User: The target is an AlpA family phage regulatory protein from Mesorhizobium: MAKVYGAMTNATISVPRCKYVVEEFALDIMGWTASQLRYAQDYNGFPLPVRGMSVLVLETDDIARWARSRQYQVVRHTIGGT

The starting antibody Fv, numbered sequentially along each chain, is: VH: QVQLQQPGAELVKPGASVRLSCKASGYNFNIGYMYWVRQRPGQGLQSIGGINLYNDKKNFNERFKTKATLTVDKSSSIAYLQLNSLTSEDSAVYYCTRNIMLRPFLEIFYWGQGTLVTVSA VL: DIQMTQTTSSLSASLGDRVTISCRASQDIDGFLNWYQQKPDGTVKLLIYYTNNLYSGVSSRFSGSGSGTDYSLTIKNLEQEDIATYFCQQLFTPPPTFGGGTKLEIK

In silico complex, binder last:
């Protein structure tokens, strides 16, 4: 069976409490491919990289807000905790 | 639920301009992507262009970059397509359409009833 | 702009048949492909989104498949109400673009 990216509908996602994540880490947070991230940004208002930063980063609060508006369950965590 | 409302018809003269409206309701206007499609008699669907309603970024099909202008009035939830320098080749039905992804693999789709534009001397 | 090609513009089939409609993209679109039905009265309905997801309220007689540049819509147990033109659409890169359509007729 083909792997279904983003198949975690009704999923709980865990968003780090830090202010920013690199854009690639958003793929891990959401369980998306790069193409699915771009689709969400192009068509459905998923956060764009913060303007004026030297690297492509997203605000984690924006990710959490977007996901709640799409009826994800959102949990916040501290990176590096066990 | 209430969808996309378009006027039924517009009659215009060659060389003129027309502004087509699309009134949206149901979900937050500022999420998703609004785009316009035309269909000439007996022909397929032609994408004109669209606008990301969150950040106002516009994308046009190359053929329509100079023919079409896209605007929105967010306070009234109305999208506009303006067509310039009309010729008989622009006579078509013009649809507005909207896709909203609530989450992966859960889409909400809206398609307007279309506005028939007739360009006649 | 990504070009979408439906090489079959018209297809004739009998009631109860299984039909397959093909669509090819000018580049890899990573499964961002929708299928639409347009009835003779001009009404457009979404059938399938993201290659193979059935839209809410659409008959399970419709299914989608494909990857990369090549995609298909399959209609099984063809019914009279299926007389329509079928369009594919890519959503990989804005603006979304459509194939030329395949008109399905009952013989």
């Amino acid at each position: 069976m083909a792997k279904v990216y983003g198949a975690m509908t009704n999923a709980t996602i865990s968003v780090p409490r830090c202010k920013y994540v690199v854009e690639e880490f958003a793929l891990d947070i959401m369980g998306w491919t790069a193409s699915q991230l771009r689709y969400a940004q192009d068509y459905n208002g998923f956060p764009l990289p913060v303007r004026g930063m030297s690297v492509l980063v997203l605000e984690t609060d924006d990710i959490a807000r977007w996901a709640r508006s799409r009826q994800y369950q959102v949990v916040r965590h501290t990176i590096g905790g066990t | 639920q209430v969808q996309l409302q378009q006027p039924g018809a517009e009659l215009v003269k060659p060389g003129a301009s027309v502004r087509l409206s699309c009134k949206a309701s149901g979900y937050n206007f500022n999420i998703g992507y609004m785009y316009w499609v035309r269909q000439r008699p007996g022909q397929g669907l032609q994408s004109i262009g669209g606008i990301n309603l969150y950040n106002d970024k516009k994308n046009f099909n190359e053929r329509f970059k100079t023919k079409a202008t896209l605007t929105v009035d967010k306070s009234s939830s109305i999208a506009y397509l303006q067509l310039n320098s009309l010729t008989s080749e622009d006579s078509a039905v013009y649809y507005c359409t909207r896709n909203i992804m609530l989450r992966p693999f859960l889409e909400i789709f809206y398609w307007g009833q279309g506005t028939l534009v007739t360009v006649s001397a | 702009d990504i070009q979408m090609t439906q090489t079959t513009s018209s297809l004739s089939a009998s009631l109860g048949d299984r039909v397959t409609i093909s669509c090819r993209a000018s580049q890899d679109i990573d499964g961002f492909l929708n299928w639409y039905q347009q009835k003779p009265d001009g009404t457009v309905k979404l059938l399938i989104y993201y290659t193979n997801n059935l839209y809410s309220g659409v008959s399970s007689r419709f299914s989608g498949s494909g990857s990369g540049t090549d995609y298909s819509l399959t209609i099984k147990n063809l019914e009279q109400e299926d007389i329509a033109t079928y369009f594919c659409q890519q959503l990989f890169t804005p603006p979304p673009t459509f194939g030329g359509g395949t008109k399905l007729e009952i013989k």

Advisor: The structures and outcomes discussed here are computed predictions, plausible but untested by experiment.

User: The first step combines heavy Ile31→Leu, heavy Tyr54→Ile and light Pro94→Leu. The old residues respectively graze target Arg70, rest on Gly45, and pack against Asp42 and Tyr43. Would this variant outcompete the starting design?

Advisor: Plausibly not; they look evenly matched, so the start remains the working design. In a shifted pose, heavy Leu31 engages Arg70 and light Leu94 keeps the proline's partners, but heavy Ile54 hardly reaches Gly45. Gains and losses may cancel.

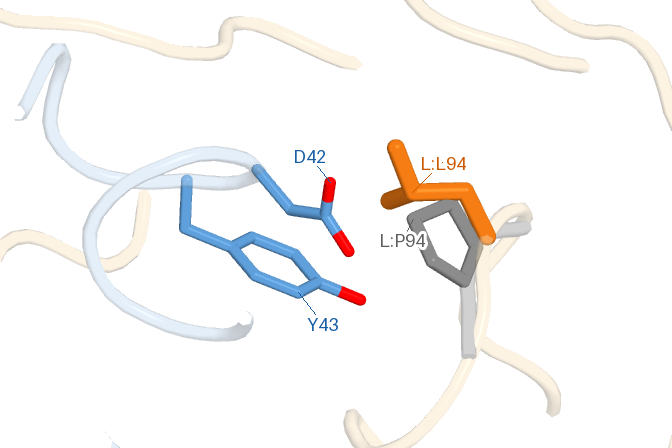
Light Pro94→Leu beside Asp42 and Tyr43, with the old side chain gray, the new one orange and target residues blue. Throughout, dashed lines are the polar contacts of just the one model drawn; a bond that most other predictions lack is treated as absent in the text.

User: Light Asp30, in CDR-L1, hydrogen-bonds to and packs against target Ser35. Does Asp30→Pro make a better or worse binder?

Advisor: A much worse one, by prediction, with no reliable pose. Proline cannot supply that side-chain hydrogen bond and may distort the loop.

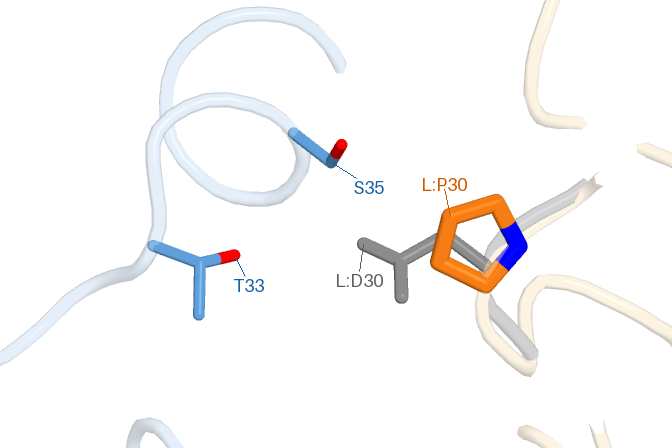
Light Asp30→Pro, overlaid on the earlier pose, near target Thr33 and Ser35.

User: Take heavy Arg103→Asn, heavy Phe105→Tyr and light Phe32→Tyr. Arg103 skims target Thr9 and Arg70 through Tyr72, Phe105 covers Tyr5 through Ala7, and Phe32 meets Ser35, Gln36 and Tyr39. Stronger or weaker?

Advisor: Far weaker, as modelled. No dependable pose emerges, and the blame cannot be assigned to any one change.

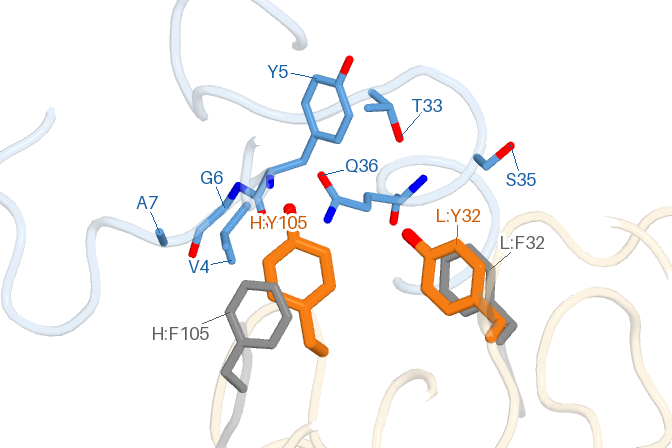
Light Phe32→Tyr and heavy Phe105→Tyr, overlaid on the earlier pose, near target Tyr5, Gly6, Ala7, Ser35 and Gln36.

User: What is the expected outcome of light Phe32→Val alone, at that same patch around target Tyr39?

Advisor: Probably greatly diminished binding, without a settled pose. Valine is hydrophobic too, but likely too short to replace the ring's broad contact with this helix.

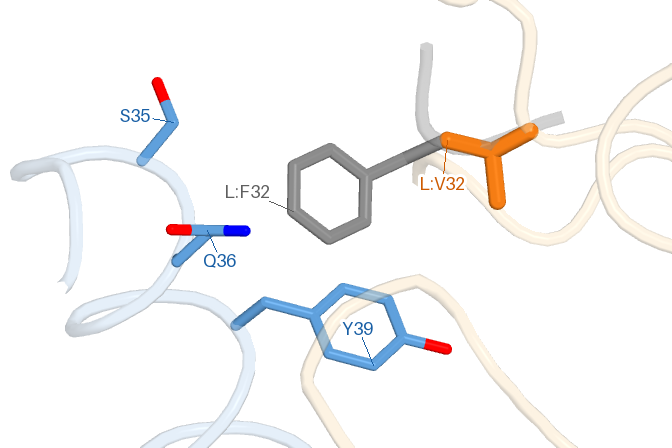
Light Phe32→Val beside target Ser35, Gln36 and Tyr39.

User: Light Leu91, in CDR-L3, packs against target Tyr39 and Tyr43, and its backbone hydrogen-bonds to Tyr43. Would Leu91→Tyr outcompete the working design?

Advisor: No, plausibly it would lose heavily. The model finds no convincing pose, perhaps because another ring overcrowds the space by those tyrosines.

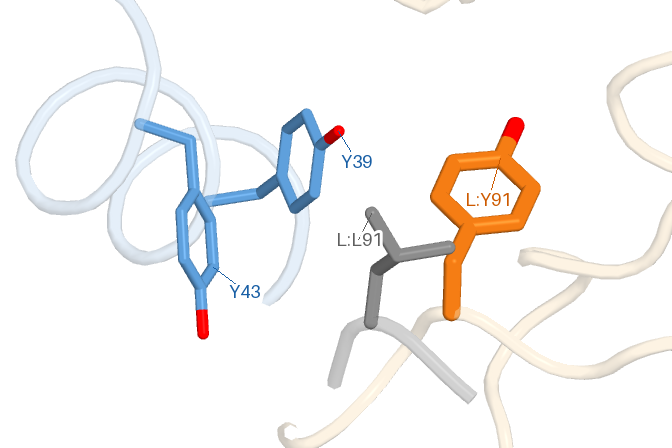
Light Leu91→Tyr beside target Tyr39 and Tyr43.

User: Heavy Tyr54, in CDR-H2, rests on target Gly45. Does Tyr54→Asp help or hurt?

Advisor: It is predicted to help, and becomes the working design. The pose shifts, Asp54 packs against Asn44 and Gly45 and forms a salt bridge with Arg70, and heavy Met101 reaches target Trp32. Charge pairing, which neither tyrosine nor isoleucine offers, likely explains the gain.

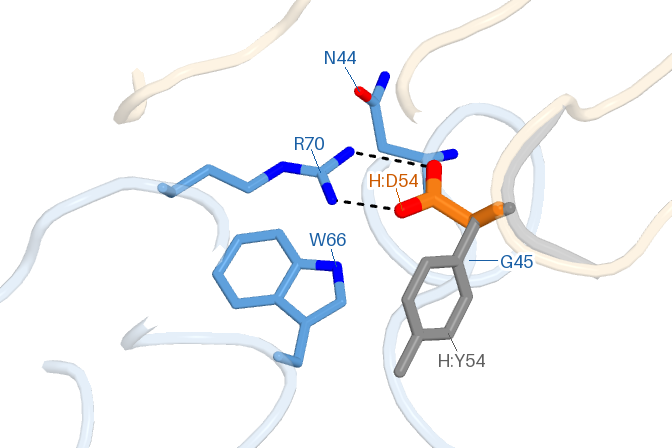
Heavy Tyr54→Asp near target Asn44, Gly45, Trp66 and Arg70, with the old binder overlaid on the new pose.

User: Heavy Glu107, in CDR-H3, hydrogen-bonds to and packs against target Tyr39. Is the Glu107→Gln variant stronger or weaker?

Advisor: Weaker, the model suggests, so glutamate stays. Glutamine keeps the hydrogen bond but loses the packing, and heavy Met101 leaves target Trp66. A charged carboxylate may be the better partner for the tyrosine hydroxyl.

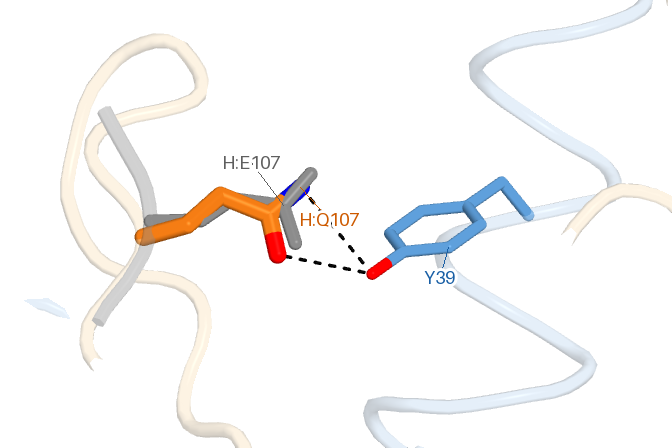
Heavy Glu107→Gln beside target Tyr39.

User: Heavy Asn99, in CDR-H3, only brushes target Tyr39 and Asn44. What should we expect from Asn99→His?

Advisor: Probably improved binding, and it joins the working design. His99 hydrogen-bonds to both and packs against Tyr39, while heavy Leu102 gains contact with target Gln71. The larger polar ring seems to span a gap that asparagine leaves open.

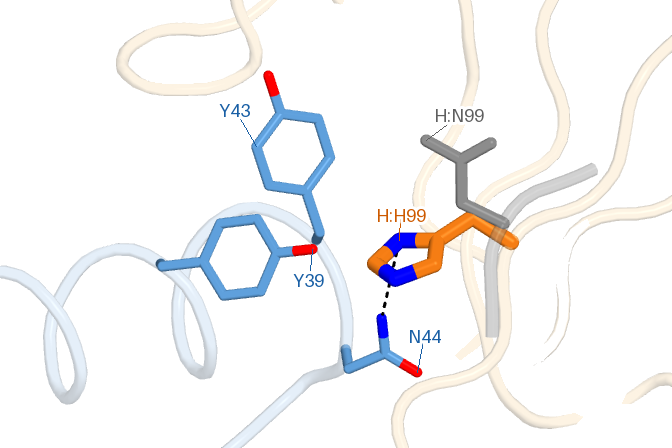
Heavy Asn99→His among target Tyr39, Tyr43 and Asn44.

User: Light Pro96 lies against target Tyr43. Would Pro96→Val outcompete the working design?

Advisor: Plausibly not; they look level, so proline stays. Valine makes the same contact, suggesting that either small nonpolar side chain serves.

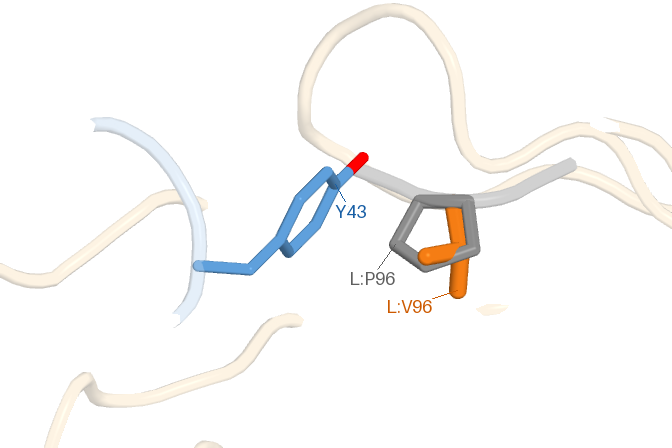
Light Pro96→Val beside target Tyr43.

User: Consider heavy Tyr110→Ser, light Asp30→Asn and light Thr93→Asn. Tyr110 has no stable contact, Asp30 engages target Ser35, and Thr93 grazes Tyr43. Better or worse?

Advisor: Worse in the prediction, so none is kept. Ser110 remains uninvolved, Asn30 holds the Ser35 hydrogen bond without the packing, and Asn93 bonds to Arg38 and, through its backbone, Tyr43. Heavy His99 loses its bond to target Asn44, however. New hydrogen bonds apparently need not offset disturbed ones.

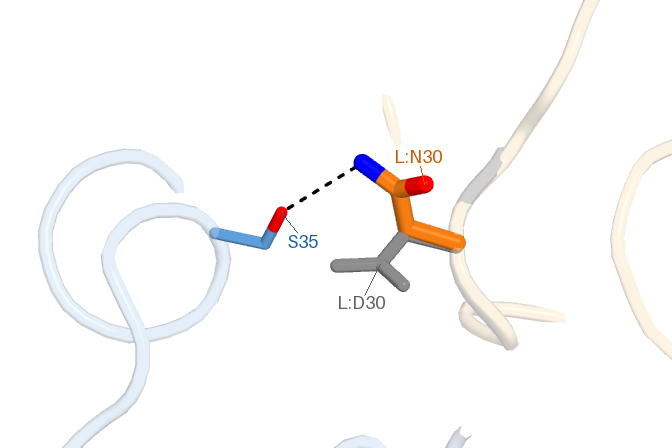
Light Asp30→Asn beside target Ser35, with the old binder overlaid on the new pose.

User: Now heavy Leu102→Phe, light Phe92→Tyr and light Pro96→Val. Leu102 packs against target Arg70 and Gln71, Phe92 skims Ser35, Asp42 and Tyr43, and Pro96 meets Tyr43. Stronger or weaker?

Advisor: Stronger, as computed, and all three enter the working design. Phe102 additionally reaches Tyr5, Tyr92 stays peripheral, and Val96 remains on Tyr43. The pose shifts, bringing heavy Pro104 onto target Trp32 and Gln36, and heavy Leu106 onto Met8. Broader CDR-H3 packing may be responsible, though no single change can be credited.

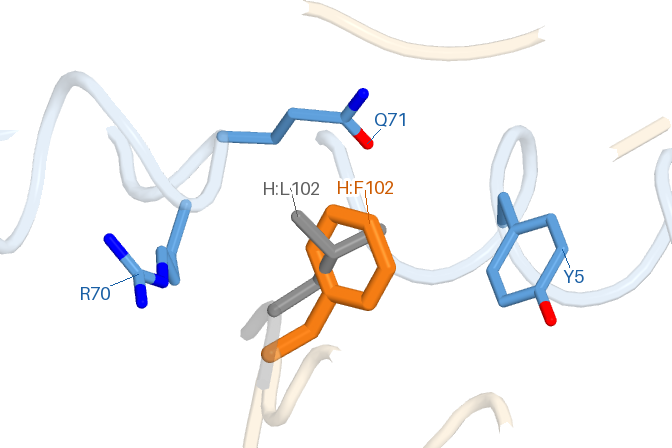
Heavy Leu102→Phe among target Tyr5, Arg70 and Gln71.

User: Heavy Arg103 now packs against target Met8, Ala11 and Tyr72 and hydrogen-bonds to the Arg70 backbone. Heavy Phe105 brushes Gln36, and light Thr51 has no lasting contact. What is expected from Arg103→Gly, Phe105→Leu and Thr51→Ala together?

Advisor: Probably sharply diminished binding, so they are dropped. Gly103 scarcely meets Arg70 and Tyr72, and neither Leu105 nor Ala51 holds a contact. Losing arginine's long side chain is a plausible cause, though it is not isolated.

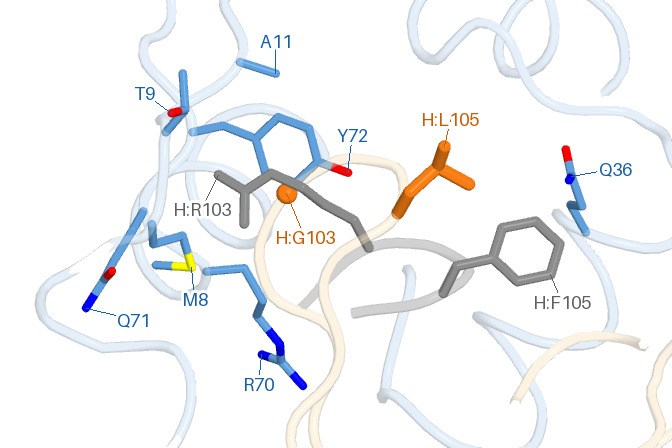
Heavy Arg103→Gly and Phe105→Leu near target Met8, Ala11, Gln36, Arg70 and Tyr72.

User: Heavy Tyr27 packs against target Tyr5, heavy Ile100 grazes Asn44, and light Phe32 covers Ser35 and Tyr39. Would a variant with Tyr27→Asn, Ile100→Glu and Phe32→Asn outcompete the working design?

Advisor: No, plausibly it would lose by a wide margin. Asn27 and Glu100 make no steady contact, and Asn32 only skims Ser35, Arg38 and Tyr39. Stripping out aromatic packing likely contributes, consistent with the earlier valine at light position 32.

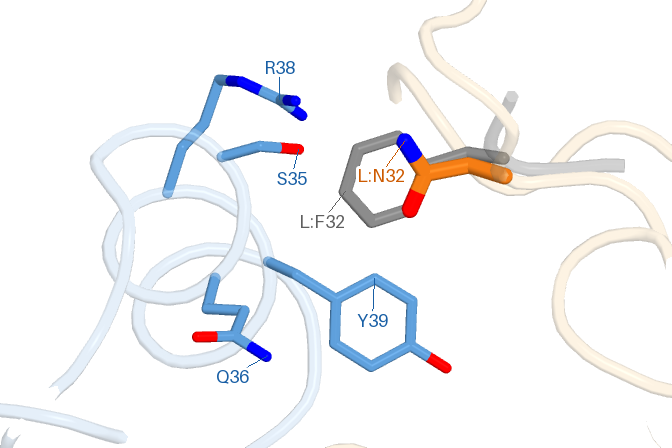
Light Phe32→Asn near target Ser35, Gln36, Arg38 and Tyr39.

User: Heavy Pro104 sits against target Trp32 and Gln36. Does Pro104→Asn make a better or worse binder?

Advisor: A much worse one, according to the model, so proline stays. Asn104 just brushes Trp32 and Tyr72, the pose shifts, and heavy His99 lets go of target Tyr39. Proline probably supplies both a nonpolar face and a brace for the loop.

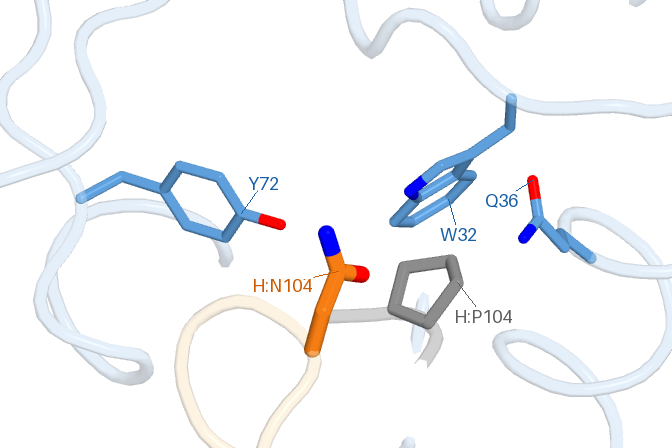
Heavy Pro104→Asn near target Trp32, Gln36 and Tyr72.

User: Take heavy His99→Asn, Phe102→Leu and Ile108→Pro. His99 bonds to target Tyr39 and Asn44, Phe102 packs against Tyr5, Arg70 and Gln71, and Ile108 meets Tyr5. Stronger or weaker?

Advisor: Predicted to be far weaker, so the working design stands. In a shifted pose, Asn99 and Pro108 lose steady contact, and Leu102 only grazes Arg70 and Gln71. Reversing earlier changes probably costs something, but the proline may also disrupt CDR-H3.

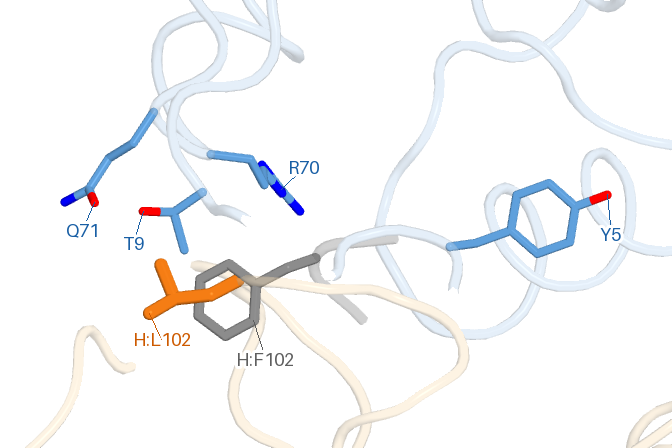
Heavy Phe102→Leu near target Tyr5, Thr9, Arg70 and Gln71.

User: Which design comes out best, and what does this target want?

Advisor: The design from step eleven, predicted to bind far better than the start, with a confidently modelled interface. It carries heavy Tyr54→Asp, Asn99→His and Leu102→Phe, plus light Phe92→Tyr and Pro96→Val: VH: QVQLQQPGAELVKPGASVRLSCKASGYNFNIGYMYWVRQRPGQGLQSIGGINLDNDKKNFNERFKTKATLTVDKSSSIAYLQLNSLTSEDSAVYYCTRHIMFRPFLEIFYWGQGTLVTVSA VL: DIQMTQTTSSLSASLGDRVTISCRASQDIDGFLNWYQQKPDGTVKLLIYYTNNLYSGVSSRFSGSGSGTDYSLTIKNLEQEDIATYFCQQLYTPPVTFGGGTKLEIK

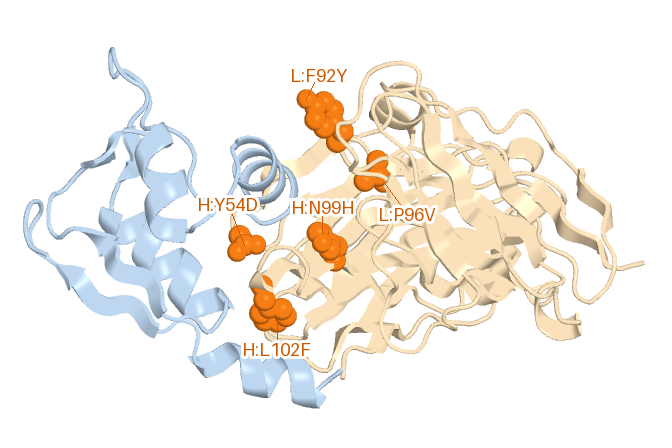
The final complex, with the target pale blue, the binder pale orange and side chains that differ from the start as orange spheres.

Around target Tyr39 and Tyr43, the predictions favor close nonpolar packing from light Phe32 and Leu91, with proline or valine at light 96. They also favor well-placed polar partners: heavy His99 for Tyr39 and Asn44, heavy Glu107 for Tyr39, light Asp30 for Ser35, and an acidic heavy Asp54 for Arg70.

In CDR-H3, they favor rigid heavy Pro104 against target Trp32. Less certainly, since these positions were only changed alongside others, they favor aromatic heavy Phe102 by Tyr5 and long heavy Arg103 by Met8 and Tyr72. Heavy Met101 is central to the modelled interface but was never varied.

They argue against shrinking light Phe32, enlarging light Leu91 to tyrosine, putting proline at light 30, neutralizing heavy Glu107, or trading heavy Pro104 for asparagine.